Scientist: What chemical problem does a binder face on this mycobacterial acyl-CoA thioesterase 2 C-terminal domain-containing protein?

Colleague: It has to cover a greasy surface of helices and strands while satisfying the charged groups around it. Every structure and effect on binding here comes from computation, not experiment.

Scientist: The target sequence is MVRLRDERRFANRRVDAVQDGTLLSSAMISYMSGGPGLEHAVDPPEVDEPHTRPPIGELLRGYEATVPHFVNALQPIEWRYTNDPSWVMREKGDRLPYNRVWLKALGAMPDDPVLHTATMLYSSDTTVLDSVITTHGLSWGFDRIFAASANHSVWFHRQVDFDDWVLYSTSSPVAADSRGLGTGHFFDRGGRLIATVVQEGVLKYFPAARR

The starting 73-residue minibinder is RKLSEERREEIKSFLRSLMESHALSQGISPDNVTVVENDDGDVVVAVVVAKDDDGDPVFVKILVLVVPDDDDD

Predicted starting complex, target first:
């Protein structure tokens, strides 16, 4: 049974997830009321509009034996890559140090803005480390890679709206010592920065022997 | 100010569905999904844990959500 623990301070809260006496995770959440001040944000990358890009299901065609099919799981999010996904990139022998993916709810989202935020948090973990391996021309499921998230941080700048397309632009600044770092930004259709993400993962790659 | 029971149940149901879908995508039984809330009902945690034959975790995904107080809108 998972047990929650948190500590309330002014703009700070700690949450521990414990199951059967084992600490599974600790999270620190910081928040405060907004106010006036200095303002700036990075611009989004230039990418194709989402309607010009194929849904991820089309990109999975021919790869079904290796990549699990999400359709029967009632997945609520559509993914449209603006670049080749890792399995296509690997097949071509290409390398790409970034990934940029449009995301949108397949149906209408509930009105509660917290659920949009939860969906963004879920989505932020799914592709953030992809750029670590696509930098090397590798793909999940096709190459022998063990991966585990070591930590995950999100900074929220603006409320996300998953009833419209949201761009998740990710890259990897470094991989070393069996660890890789992924960084990402969420942007809305108007190019406004929604959130910033950083994750480090343990990555162990087991290449085939070669000469 | 208390969160409505209806809102709390909607949040838990949504997170459970999301994490069950994730578990299935990873070949993990959705029975491994747990959703809990704290005493005040303003923190919700959804967890997927898969364990090996020795009972050690081999897969863990956790989502932690802090729900703003209804009065803070």
């Amino acid at each position: 049974m998972v047990r929650l623990r948190d500590e309330r301070r002014f703009a700070n809260r700690r949450v521990d997830a414990v199951q059967d006496g084992t600490l599974l995770s600790s999270a620190m959440i910081s928040y405060m009321s907004g106010g006036p001040g200095l303002e700036h944000a990075v611009d989004p990358p230039e990418v194709d509009e989402p309607h010009t890009r194929p849904p991820i299901g089309e990109l999975l065609r021919g790869y079904e034996a290796t990549v699990p099919h999400f359709v029967n799981a009632l997945q609520p999010i559509e993914w449209r890559y603006t670049n080749d996904p890792s399995w296509v990139m690997r097949e071509k022998g290409d390398r790409l140090p970034y990934n940029r993916v449009w995301l949108k709810a397949l149906g209408a989202m509930p009105d509660d803005p917290v659920l949009h935020t939860a969906t963004m948090l879920y989505s932020s973990d799914t592709t953030v480390l992809d750029s670590v391996i696509t930098t090397h021309g590798l793909s999940w499921g096709f190459d022998r890679i063990f991966a585990a998230s070591a930590n995950h941080s999100v900074w929220f700048h603006r409320q996300v709206d998953f009833d419209d397309w949201v761009l998740y632009s990710t890259s990897s600044p470094v991989a070393a010592d069996s660890r890789g770092l992924g960084t990402g930004h969420f942007f809305d259709r108007g190019g406004r920065l929604i959130a910033t993400v950083v994750q480090e993962g343990v990555l162990k790659y087991f290449p085939a022997a070669r000469r | 100010r208390k969160l409505s029971e209806e809102r709390r149940e909607e949040i838990k149901s949504f997170l459970r569905s999301l994490m069950e879908s994730h578990a299935l995508s990873q070949g993990i039984s959705p029975d491994n999904v747990t959703v809990v809330e704290n005493d005040d009902g303003d923190v919700v945690v959804a967890v997927v844990v898969a364990k090996d034959d020795d009972g050690d975790p081999v897969f863990v995904k956790i989502l932690v959500l802090v729900v703003p107080d209804d009065d803070d809108d």

Is S21L/V36I/D40L a neutral change as far as binding goes?

Colleague: No, it's predicted to be detrimental. In the starting binder, V36 rests against target V2 and L4, and D40 forms a salt bridge with target R8. Leucine cannot make that bridge, but this mutant has no reliable pose, so the cause is uncertain.

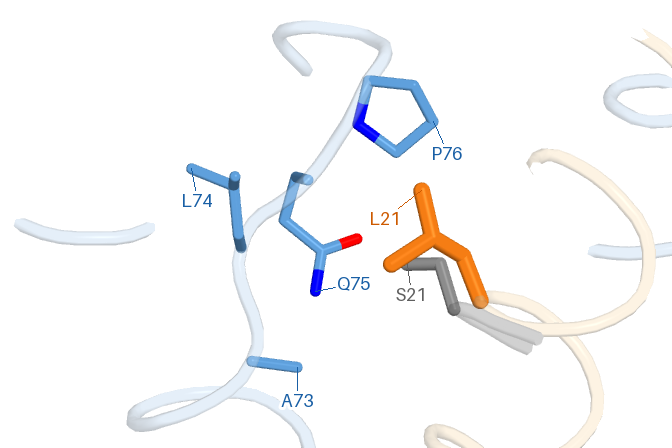
S21L near target A73, L74, Q75 and P76, with the old side chain gray, the new one orange and target residues blue. Each close-up shows one of several predicted models, with close polar atoms joined by dashes; the text goes by what most predictions agree on, which may be fewer bonds.

Scientist: What's your verdict on R1S: a help, a hindrance, or neither?

Colleague: A predicted help, making it the current lead. Neither side chain holds a lasting contact with the target, so the contacts don't explain the gain.

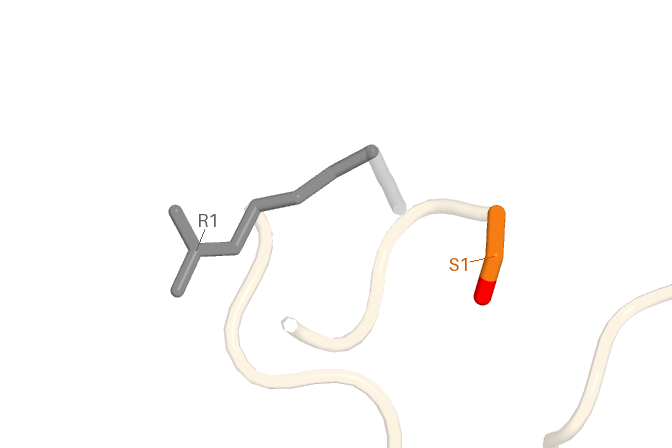
R1S, with the old binder overlaid on the new pose and no target residue close enough to draw.

Scientist: Does N38Q/V47T make this a better binder?

Colleague: No, a worse one, by prediction. In the current lead, N38 grazes target M1 and R13, and V47 grazes target L24. The mutant can't be placed reliably, and neither mutation can be singled out.

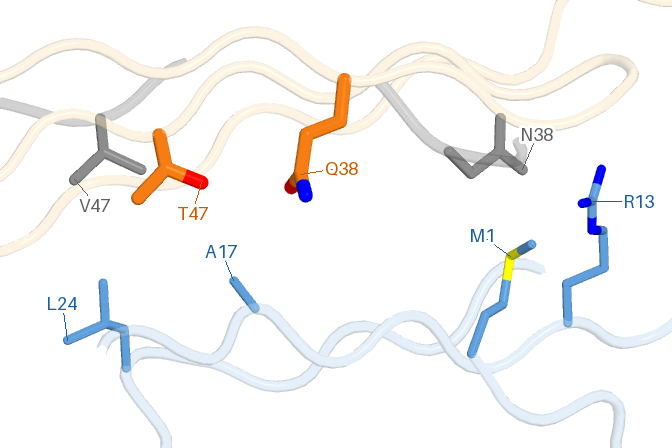
N38Q/V47T overlaid on the earlier pose, near target M1, R13, A17 and L24.

Scientist: Does Q26M/V66P compromise recognition of the target?

Colleague: No, predicted recognition improves, and both mutations are kept. Binder position 26 gives up a faint contact with target H69. At 66, in the third strand, valine lies against target R13 and I29, whereas proline meets I29 and Y31. Its ring may suit that hydrophobic patch, though the two mutations share the credit.

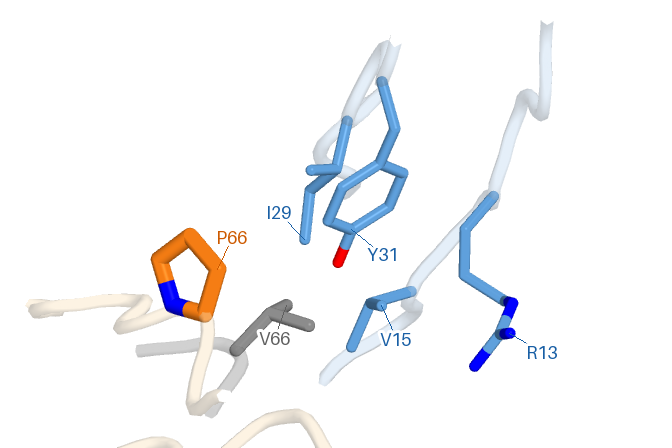
V66P beside target R13, V15, I29 and Y31.

Scientist: Would N38Q/I62T disrupt binding?

Colleague: Yes, severely, in the prediction. Binder I62 nestles against target L24 and S25; threonine hydrogen-bonds to S25 instead. Position 38 loses its light touch on target R13, and binder H22 and K61 lose interactions with target Y122. Either mutation could be responsible.

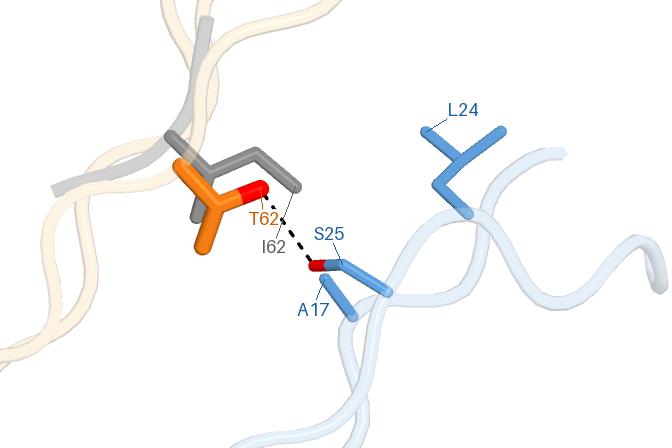
I62T beside target A17, L24 and S25.

Scientist: Is R7K/V43Y neutral?

Colleague: No, it's predicted to be strongly detrimental. Lysine preserves the salt bridge to target D112. Tyrosine, in the second strand, keeps valine's contacts with target V15 and I29 and adds R13, but binder I11, V64 and L65 lose contacts. The larger ring may wedge the surfaces apart, although it isn't tested alone.

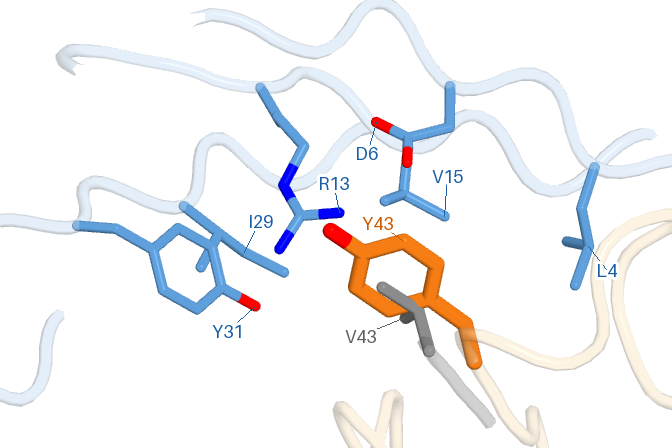
V43Y among target L4, D6, R13, V15, I29 and Y31.

Scientist: And N38D/D42L/V67A: help, hindrance, or neither?

Colleague: A large predicted hindrance. Binder D42 trades its salt bridge with target R13 for nonpolar contact and a backbone hydrogen bond to target Y31. Shortening V67 gives up target V114, and D38 no longer brushes R13. Any of these losses could contribute.

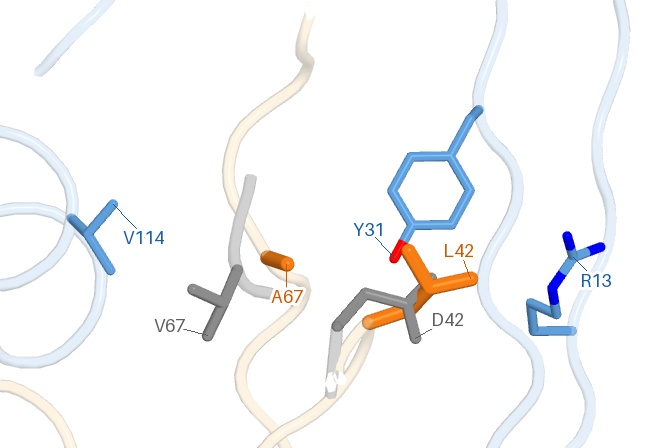
D42L/V67A with target R13, Y31 and V114.

Scientist: Does N38Q alone make a better binder?

Colleague: No, a far worse one is predicted, with no dependable pose. So this mutation could account for the earlier setbacks that include it. Asparagine only skims target R13; perhaps it matters for the shape of the binder's loop.

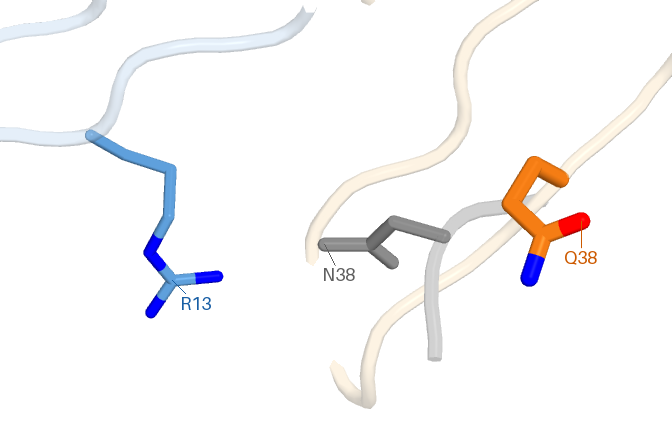
N38Q overlaid on the earlier pose, near target R13.

Scientist: Does F14Y/L18D/P68G compromise recognition?

Colleague: Yes, predicted recognition suffers badly. In the current lead, helix residue F14 contacts target P110 and L115, L18 contacts target P76 and Y122, and P68 contacts target V114. Polar groups on that greasy helix face, especially a charge, are plausibly costly, but there's no trustworthy pose to check.

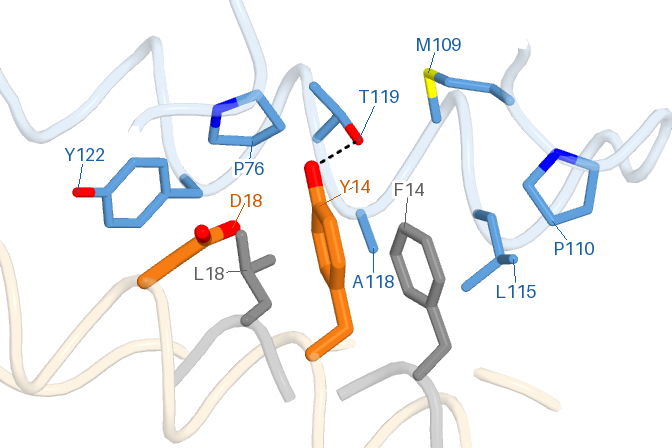
F14Y/L18D with target P76, M109, P110, L115, A118, T119 and Y122.

Scientist: Would V44F/D73N disrupt binding?

Colleague: No, it enhances predicted binding and becomes the current lead. Neither position engages the target steadily, before or after. Binder L63 regains target L121 while I11, F14 and P68 shed contacts, so any explanation is indirect.

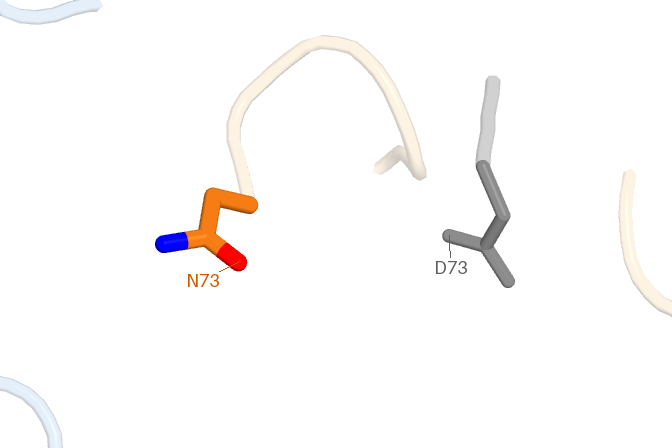
D73N, with the old binder overlaid on the new pose and no target residue close enough to draw.

Scientist: Is S1R/P66V neutral?

Colleague: No, restoring those starting residues is predicted to be detrimental. Binder position 1 stays off the target, while valine at 66 keeps target I29 but loses Y31. That fits a benefit from covering Y31, without separating it from the effect at position 1.

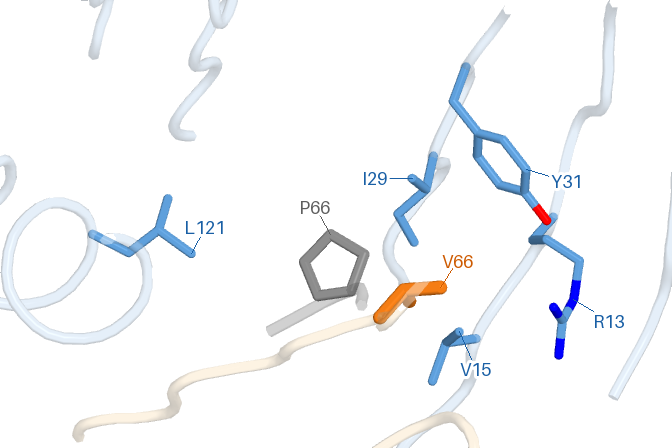
P66V beside target R13, V15, I29, Y31 and L121.

Scientist: Your verdict on H22Y/D40N?

Colleague: Neither help nor hindrance, really, in the prediction, so the current lead stands. Tyrosine still leans on target Y122 but lacks histidine's hydrogen bond, suggesting that bond is dispensable. Binder position 40 only brushes target R13 either way.

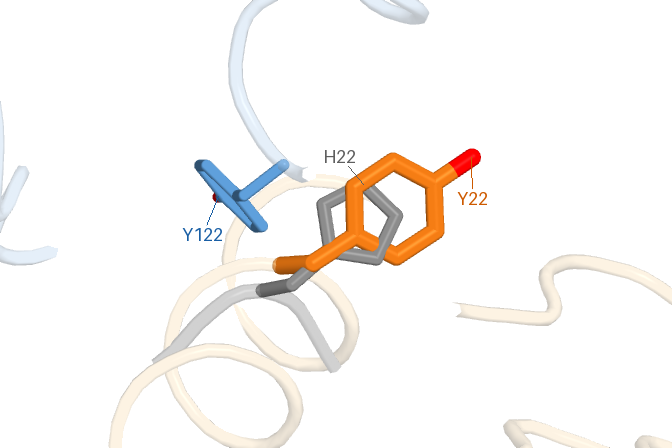
H22Y beside target Y122.

Scientist: Does S17W/N38Q/I62T make a better binder?

Colleague: No, it's predicted to be far worse. Tryptophan on the helix reaches target P76, a contact serine lacks. Q38 drifts from target R13 toward D16, A17 and V18, and T62 again hydrogen-bonds to target S25. With N38Q present, the other mutations are hard to judge.

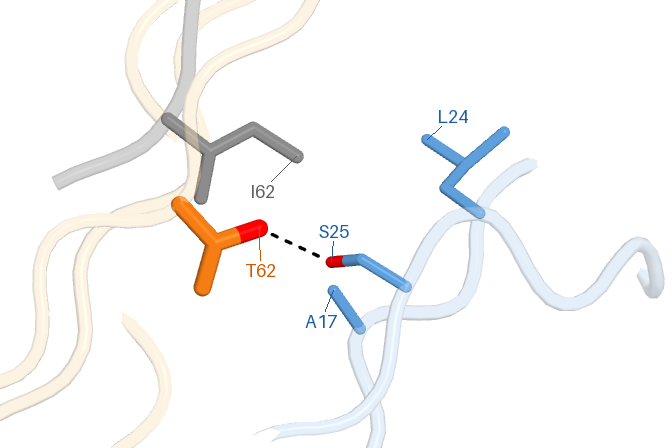
I62T with target A17, L24 and S25.

Scientist: Does S21A/V49S/D52N compromise recognition?

Colleague: No, predicted recognition improves, and this becomes the current lead. The mutated positions do little directly: 21 shifts its light contact from target P76 to Q75, 49 stops grazing target L24, and 52 stays clear. However, binder F59 now settles against target A17, L24 and S25, while I62 leaves S25. That aromatic contact may explain the gain.

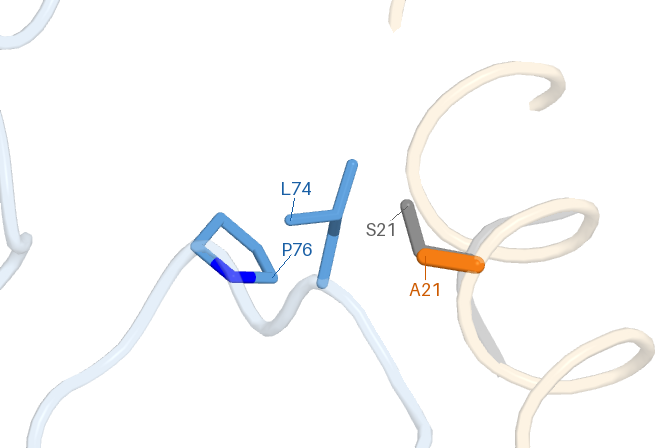
S21A near target L74 and P76.

Scientist: Would E10R/N32D/N38Q disrupt binding?

Colleague: Yes, predicted binding is weaker. Replacing binder E10 removes a like charge near target D112, but arginine finds no steady partner, and position 32 has none either way. Q38 grazes target V15 instead of R13, and binder D40 loses a salt bridge to R13. N38Q may mask any electrostatic benefit.

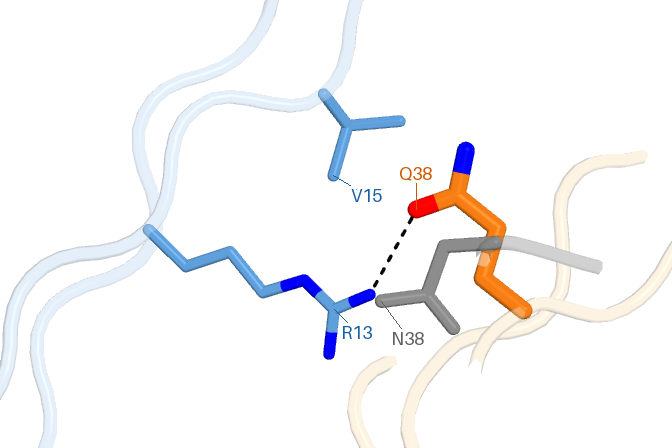
N38Q near target R13 and V15.

Scientist: Is P66F/D72E/N73E neutral?

Colleague: Yes, about neutral by prediction, so it isn't adopted. Phenylalanine keeps target I29 and Y31 and adds A11 and R13, but binder L65 loses target T117 and A118, perhaps cancelling the gain. Neither glutamate in the binder's tail engages the target.

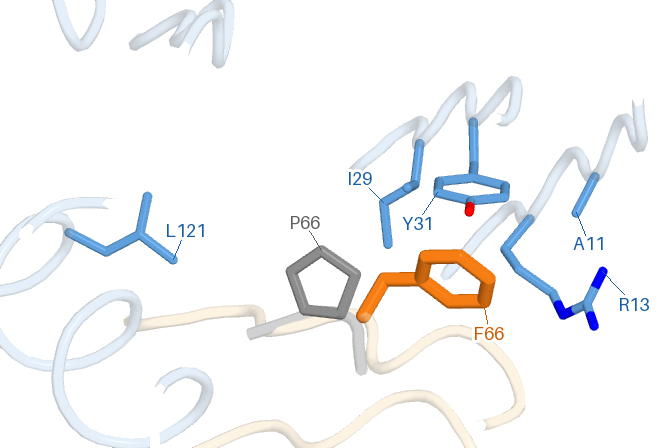
P66F among target A11, R13, I29, Y31 and L121.

Scientist: Which design is best overall?

Colleague: The one carrying R1S/S21A/Q26M/V44F/V49S/D52N/V66P/D73N. It is predicted to bind far better than the start, with a confidently modelled interface.

Its sequence is SKLSEERREEIKSFLRSLMEAHALSMGISPDNVTVVENDDGDVFVAVVSAKNDDGDPVFVKILVLPVPDDDDN

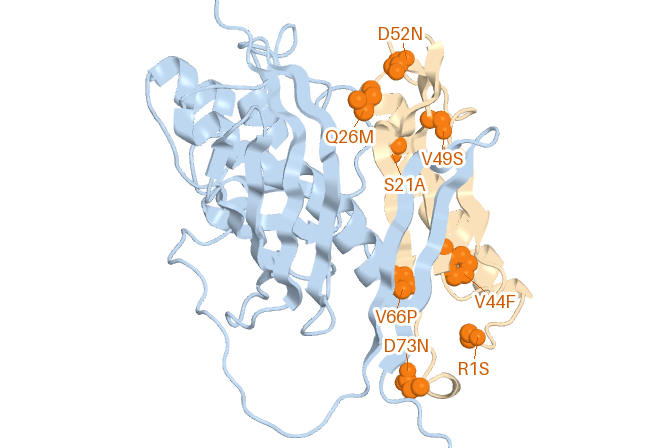
The final complex, with the target pale blue, the binder pale orange and side chains that differ from the start as orange spheres.

Scientist: So what does this target want from a binder?

Colleague: The predictions favor hydrophobic coverage of both parts of the site. Binder I11, F14, L18, L63, L65 and V67 cover the target helix running from V114 to Y122, with a ring at 22 against Y122. Across the target's strands, the favored design has compact V43 on V15 and I29, aromatic F59 on A17, L24 and S25, and proline at 66 on I29 and Y31, where phenylalanine also seems tolerated.

Around that core, complementary charges pair up: binder R7 with target D112, binder K61 with target D125, and binder D40 and D42 with target R13, though D40 looks replaceable.

The clearest thing to avoid is glutamine in place of binder N38. With less certainty, because these come only in combination, the predictions disfavor polar residues at binder positions 14 and 18, bulk at 43, removing the charge at 42 and shrinking 67.